Design review of a minibinder against nitrogen regulatory protein P-II

A histidine, next to a proline at the start of a helix, marks this site on nitrogen regulatory protein P-II. Beside the pair lie strands that present a glutamate and a second proline. The starting design, a helical minibinder of 79 residues, spans both regions.

Target sequence: MKLITAVVQPHAVQAVTDSLREYGVSGLTVTEVAGYGRQGGHTEVYRGAEYDIDTIPKAKIEVIADDPAQEDIIDLIVAASRSGRIGDGKVWVTDVHTVVRVRTGERGADAV

Starting binder sequence: RSVWLDYLLKELKKPELDKEELIQAGGNAILYFQFNPNEQGERIAEEVRQRLKKAATDGEKKMNKFISTLEQLLEEFRQ

Folding the sequences together gives this model.
Amino acid sequence: MKLITAVVQPHAVQAVTDSLREYGVSGLTVTEVAGYGRQGGHTEVYRGAEYDIDTIPKAKIEVIADDPAQEDIIDLIVAASRSGRIGDGKVWVTDVHTVVRVRTGERGADAV
Amino acid sequence: RSVWLDYLLKELKKPELDKEELIQAGGNAILYFQFNPNEQGERIAEEVRQRLKKAATDGEKKMNKFISTLEQLLEEFRQ
Repeated sequence: MKLITAVVQPHAVQAVTDSLREYGVSGLTVTEVAGYGRQGGHTEVYRGAEYDIDTIPKAKIEVIADDPAQEDIIDLIVAASRSGRIGDGKVWVTDVHTVVRVRTGERGADAV
Repeated sequence: RSVWLDYLLKELKKPELDKEELIQAGGNAILYFQFNPNEQGERIAEEVRQRLKKAATDGEKKMNKFISTLEQLLEEFRQ
């Protein structure tokens, strides 16, 4: 099992979720995150004053999937999120040792 | 406080938003209202919907999709 994680612009979330639902993804989570990147922030300048570096709004999407489906899901997220501009985001994958459906106790692929 | 809300409050102070700013505001407003279905979320969703409707043309698929989504969310909240 894989955890596919994407941090994308908030305006891309609807297109991502629509694409994944059409593919057959049964569930995902969206989390509000604050990002620091090329789109925003300001330089801290010290002359008796302190300035915080501003962050910008992003959305984190998380999907648990079988190994065979991971490349398709990655491609769908990238296609739905891409504008070609700075700040389109990133997708990464981590291994998941154990998945359990809370309602039924089903494990592995049957839990997804 | 929500980063989505902070962004929206800053942008909605501007009298006019360009197409890219409207797309950003639309996405943030939809997510904010989905996670905060309350009077503040409703006011922001309504404001963003009106600005999108004023600027959108028939050929602007993302703006029109956001308008439709906002209208659905507002209708469900106001029941």

Every structure described here, and every gain, loss or neutral result, is computed rather than measured.

In the starting model, the binder's first helix lies against target E32, A34 and P57, with binder V3 and W4 making backbone hydrogen bonds to E32. The second helix crosses target P10, H11, V13 and V30, and the fourth meets target H11, Q14 and D18. Each step makes one or more substitutions in the current lead, the best binder up to that point.

Step 1. W4Y, in the first helix, is computed to be unfavorable. The tryptophan rests against target E32 and P57 and hydrogen-bonds to the backbone of K58. With tyrosine, the binder has no reliable placement, so there are no new contacts to compare. The larger ring may be needed in this sequence, and the starting design remains the current lead.

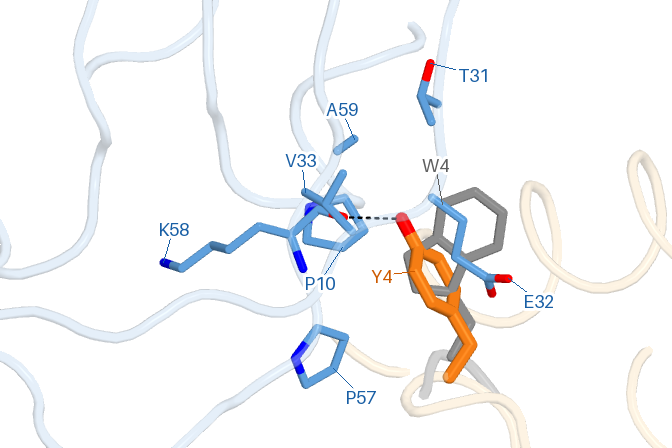
W4Y near target E32, P57 and K58, with the old side chain in gray, the new one in orange and target residues in blue. In every panel, a dashed line is a polar contact in that particular model; some don't hold up in repeat predictions, and the text doesn't count them.

Step 2. K53I/K62E comes out far behind in the prediction. Binder K53, in the third helix, has no persistent contact with the target, while K62, in the fourth, hydrogen-bonds to target H11. The variant cannot be positioned with confidence. Reversing a charge beside the histidine is a plausible cause, but the two substitutions cannot be separated, and both are dropped.

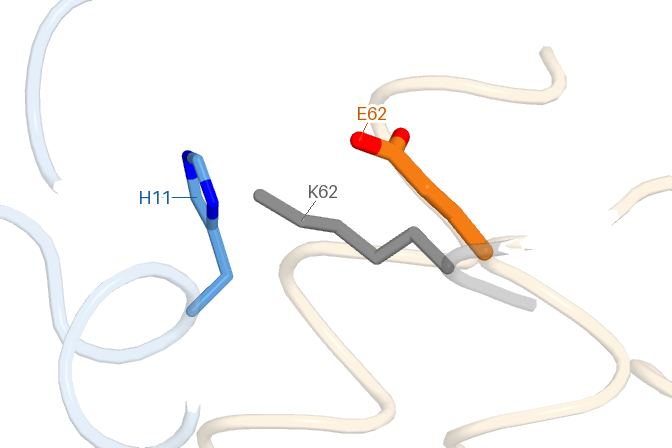
K62E beside target H11, with the variant laid onto the earlier design's pose.

Step 3. G27N/L31Y, both in the second helix, is strongly disfavored by the calculation. Binder G27 only grazes target P10 and H11, and L31 sits against target P10 and V13. No dependable complex emerges for the variant. Both substitutions add bulk and polarity where the helix runs close to the target, so either could be responsible. Neither is kept.

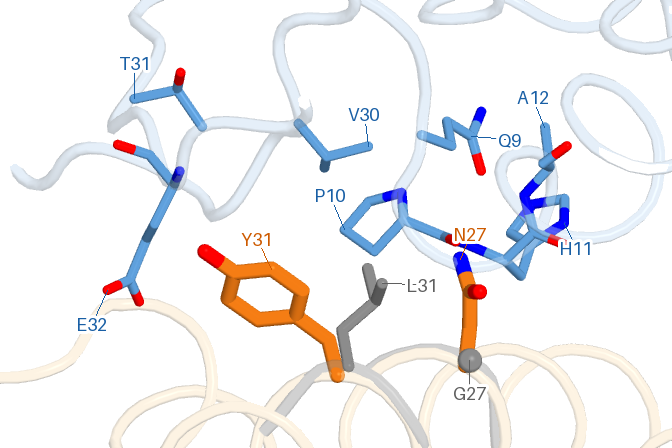
G27N/L31Y superimposed on the earlier design's pose, near target P10, H11 and V30.

Step 4. N28V, in the second helix, is favored by the calculation. The asparagine contacts target P10 alone, whereas valine reaches both P10 and P57. A compact nonpolar side chain probably suits the two proline rings better than an amide, which is costly to take out of water. Although binder F66 loses its contact with target Q14, this variant becomes the current lead.

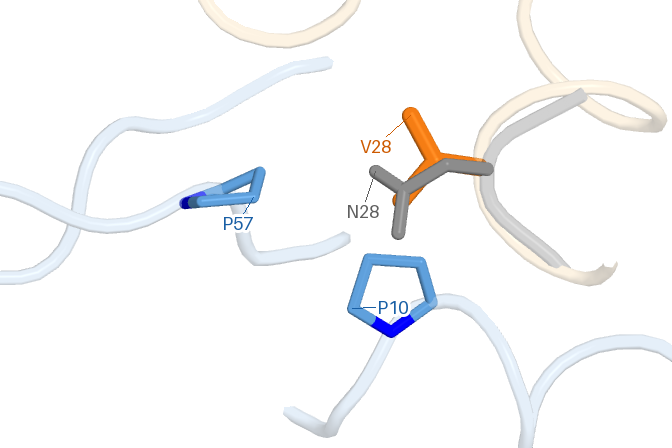
N28V with target P10 and P57.

Step 5. V3F, in the first helix, comes out behind in the prediction. The backbone hydrogen bond to target E32 survives, but the packing moves from target A34 and P57 to E32 and A34. A large, rigid ring may fit this strand surface less comfortably than valine does. V3 stays.

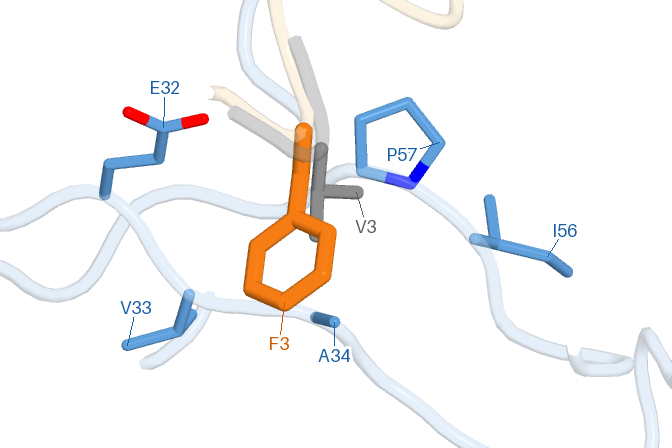
V3F near target E32, A34, I56 and P57.

Step 6. Y7L, also in the first helix, is computed to be unfavorable. Leucine touches target P57, as tyrosine does. Elsewhere, binder V3 gains contact with target E32, and binder K62 loses its hydrogen bond to target H11. Aromatic rings often pair well with proline, which may explain the preference, though the lost bond could also matter. Y7 is retained.

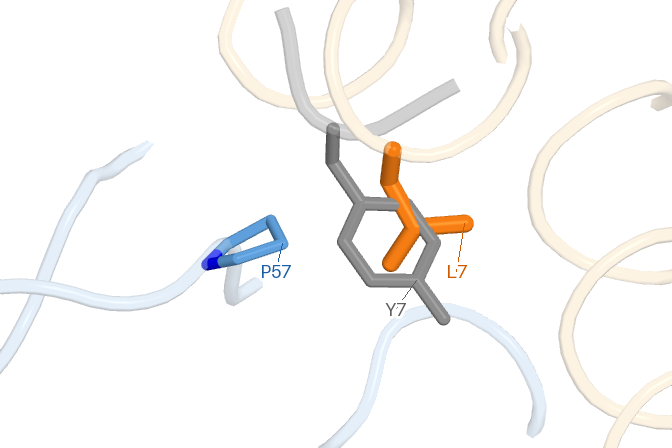
Y7L beside target P57.

Step 7. L31F is strongly disfavored by the calculation. Leucine in this second-helix position fits against target P10 and V13, and phenylalanine leaves the binder without a credible docking position. Since both side chains are hydrophobic, the likely problem is size or shape. The current lead is unchanged.

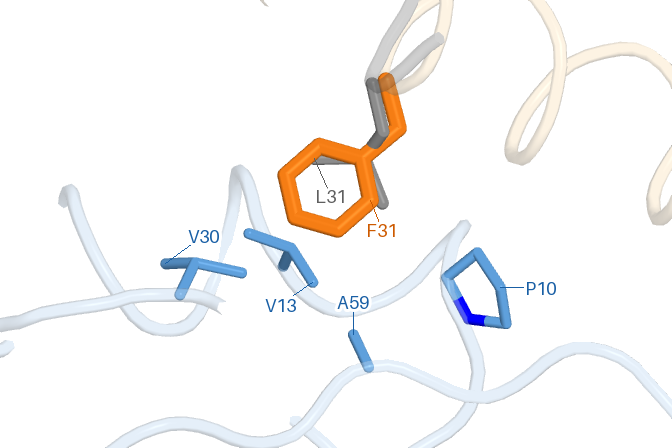
L31F among target P10, V13, V30 and A59.

Step 8. I23S, in the second helix, comes out far behind in the prediction. Isoleucine lies against target H11, and with serine the arrangement of the two chains becomes uncertain. A histidine ring offers a flat face for packing as well as nitrogens for hydrogen bonds, and serine is probably too short and polar to cover it. I23 stays.

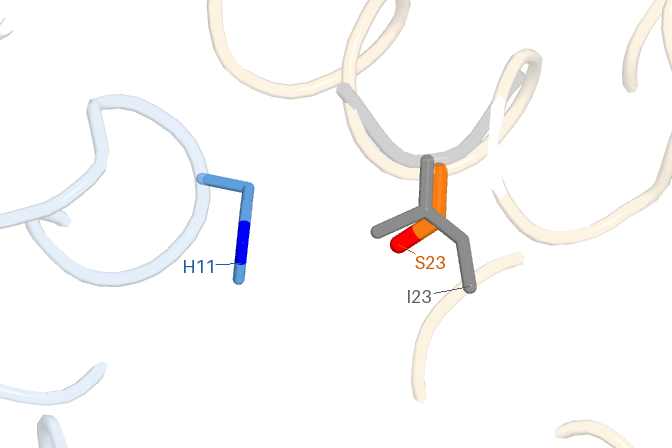
I23S next to target H11.

Step 9. W4Y, now made with V28 in place, is computed to be favorable and is carried forward. Tyrosine preserves the backbone hydrogen bond to target E32, the bond to the K58 backbone, and the packing against E32 and P57. It trades the tryptophan's contacts with target T31 and A59 for packing against K58. Only N28V distinguishes this step from step 1, so the valine may steady the region around the prolines enough for the smaller ring to become an advantage.

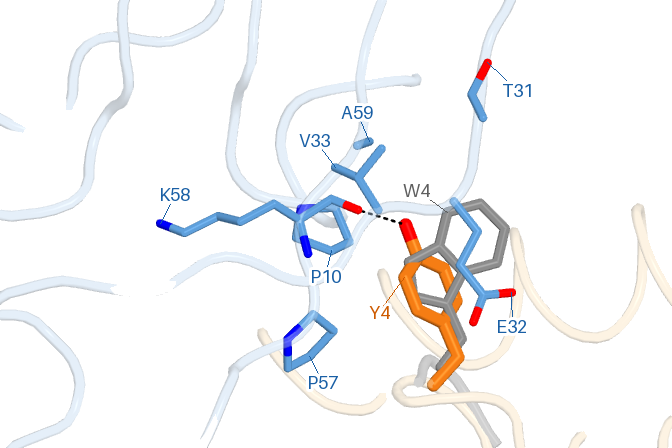
W4Y among target T31, E32, P57, K58 and A59.

Step 10. V28S/F35M, both in the second helix, is computed to be highly unfavorable. In the current lead, V28 bridges target P10 and P57, and F35 covers target V30 and E32. The variant yields no trustworthy model of the complex. Putting a polar group back against the prolines is a reasonable suspect, but this pair alone cannot assign the cause, and it is set aside.

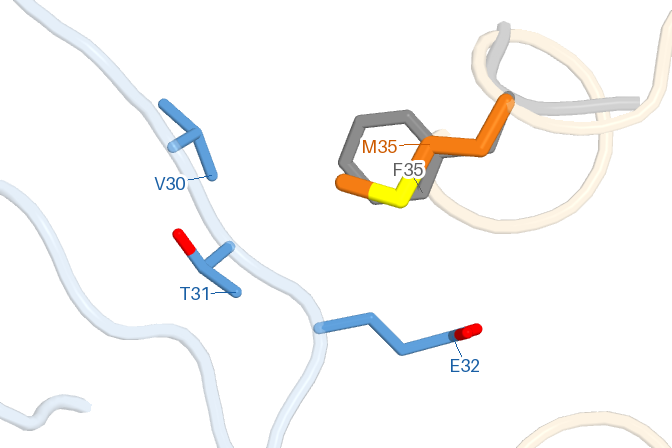
F35M near target V30, T31 and E32.

Step 11. F66L, in the fourth helix, is disfavored by the calculation. Phenylalanine rests on target H11, which leucine hardly reaches, and neighboring binder K65 loses its packing against target Q14. The longer aromatic side chain appears better able to cover the histidine from this helix, so F66 remains.

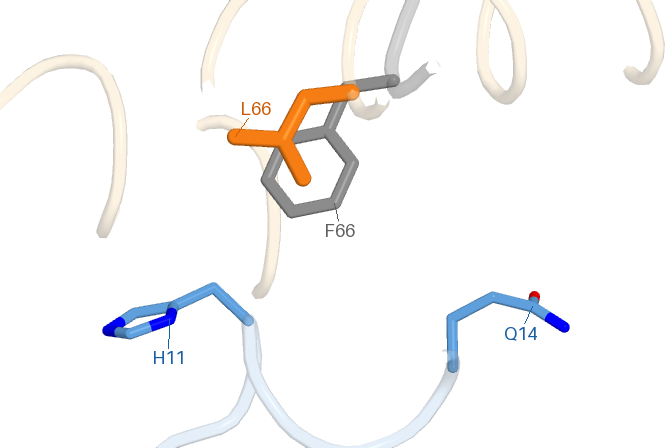
F66L with target H11 and Q14.

Step 12. G27N on its own comes out far behind in the prediction. Glycine makes only glancing contact with target P10 and H11, yet with asparagine the binder finds no convincing placement. The absence of a side chain probably lets the second helix approach closely, and G27 is kept. This substitution could account for step 3, although that does not clear L31Y.

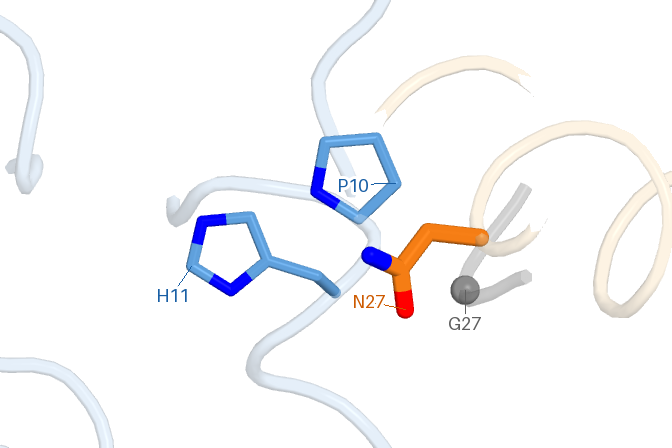
G27N facing target P10 and H11.

Step 13. S2Y/K65N is computed to be unfavorable. Binder S2, in the loop before the first helix, hydrogen-bonds to target E32, which tyrosine merely brushes. Binder K65 lies along target Q14 and forms a salt bridge with D18, while the shorter, neutral asparagine keeps only a faint contact with Q14. Either lost polar interaction could explain the result, and neither substitution is adopted.

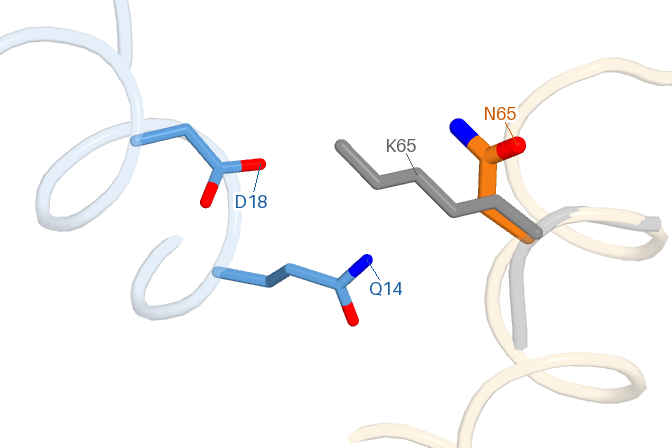
K65N near target Q14 and D18.

Step 14. V3R comes out about level with the current lead in the prediction. Arginine keeps the backbone hydrogen bond to target E32 and the contact with A34. It gives up packing against target E32, I56 and P57 but adds a hydrogen bond to T55, and binder T69 gains packing against target Q14. These changes seem to cancel, perhaps because a flexible polar side chain can find compensation that phenylalanine cannot. V3 is retained.

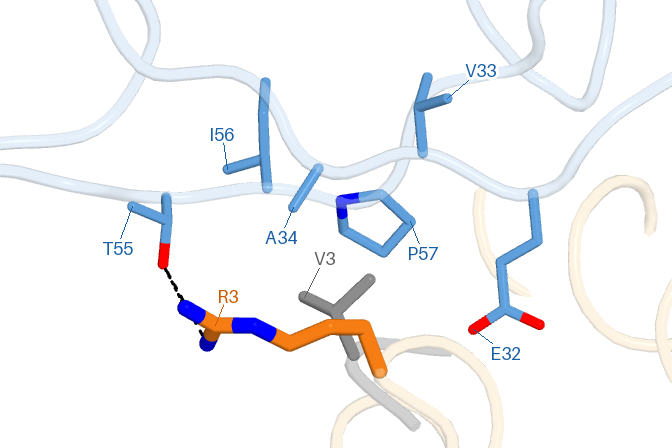
V3R among target E32, A34, T55, I56 and P57.

Step 15. F35M alone comes out ahead in the prediction and joins the current lead. Methionine maintains the contacts with target V30 and E32 and adds T31, while binder Y4 now reaches target P10. A flexible nonpolar chain may follow the strand more closely than a flat ring. Because step 10 starts from the same design, its large loss points to V28S, alone or in combination with the methionine.

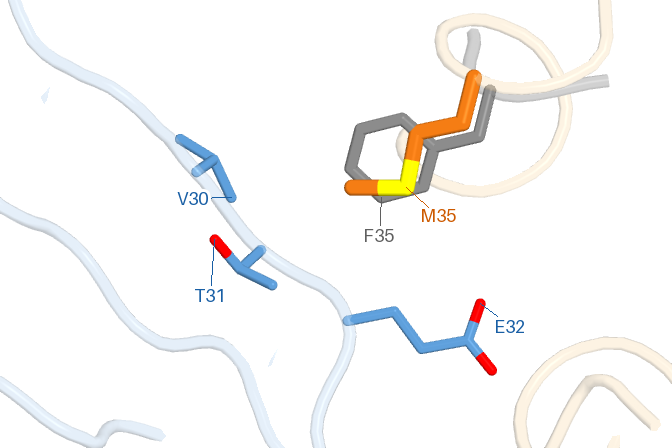
F35M alongside target V30, T31 and E32.

Step 16. L31F/F66Y is strongly disfavored by the calculation. Binder L31 contacts target P10 and V13, and binder F66 contacts target H11, but the variant's position is too uncertain to show what replaces these interactions. L31F causes a large loss by itself in step 7 and is probably sufficient here, leaving the effect of F66Y unknown. Both are dropped.

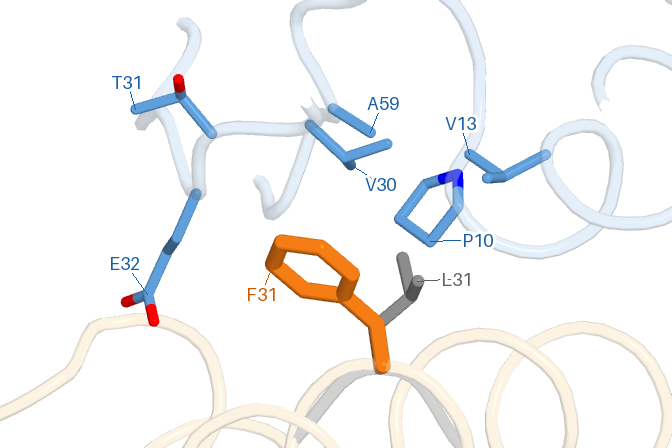
L31F near target P10, V13 and V30, with the variant overlaid on the earlier design's pose.

Step 17. L8A/Q24S is favored by the calculation, and both substitutions are kept. Position 8, in the first helix, has no lasting target contact as either leucine or alanine. In the second helix, Q24 skims target Q9, P10, H11 and P57, whereas serine skims only H11. The contacts do not explain the gain, and neither substitution can be credited individually.

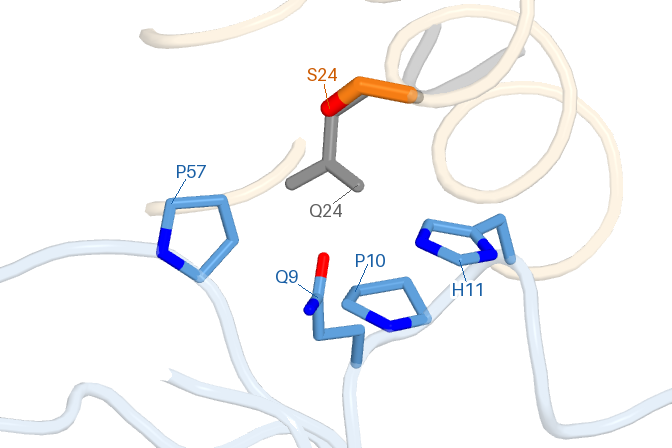
Q24S near target Q9, P10, H11 and P57.

The best design overall is the one from step 17. It carries W4Y/L8A/Q24S/N28V/F35M, comes out far ahead of the starting design in the prediction, and has a confidently modelled interface.

Final binder sequence: RSVYLDYALKELKKPELDKEELISAGGVAILYFQMNPNEQGERIAEEVRQRLKKAATDGEKKMNKFISTLEQLLEEFRQ

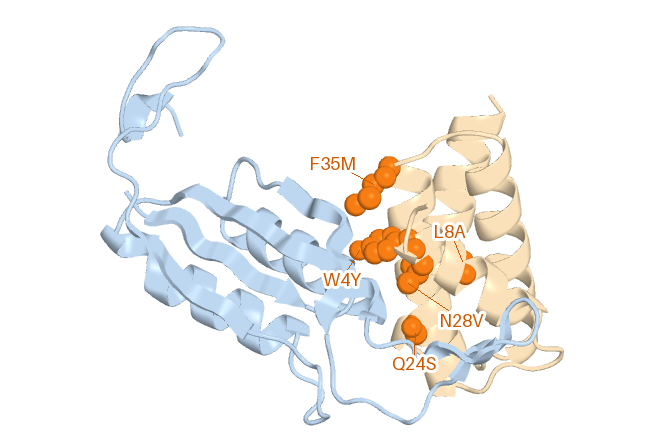
The whole final complex, with the target in pale blue, the binder in pale orange and the side chains that differ from the start as orange spheres.

Around target P10, H11 and V13, the predictions favor a close, mostly nonpolar fit. The binder supplies isoleucine at 23 and phenylalanine at 66 against the histidine, glycine at 27 where room appears limited, valine at 28 across target P10 and P57, and leucine at 31. The clearest things to avoid are serine at 23, asparagine at 27 and phenylalanine at 31. Polar side chains at 28 and leucine at 66 also look less suitable.

Along the target's strands, the predictions favor methionine at binder position 35, tyrosine over leucine at 7, and tyrosine at 4, provided V28 is present. Positions 3 and 4 hold target E32 through backbone hydrogen bonds, and position 3 accepts valine or arginine more readily than phenylalanine.

The modelled interface also retains polar links from binder S2 to target E32, K62 to target H11 and K65 to target D18. Keeping a small hydroxyl residue and two lysines there looks prudent, although the evidence comes only from paired substitutions. The links from binder E20 to target R85 and from binder T69 to target Q14 persist but are untested. Overall, the predictions favor side chains sized closely to the target's histidine and prolines, with these polar contacts preserved around them.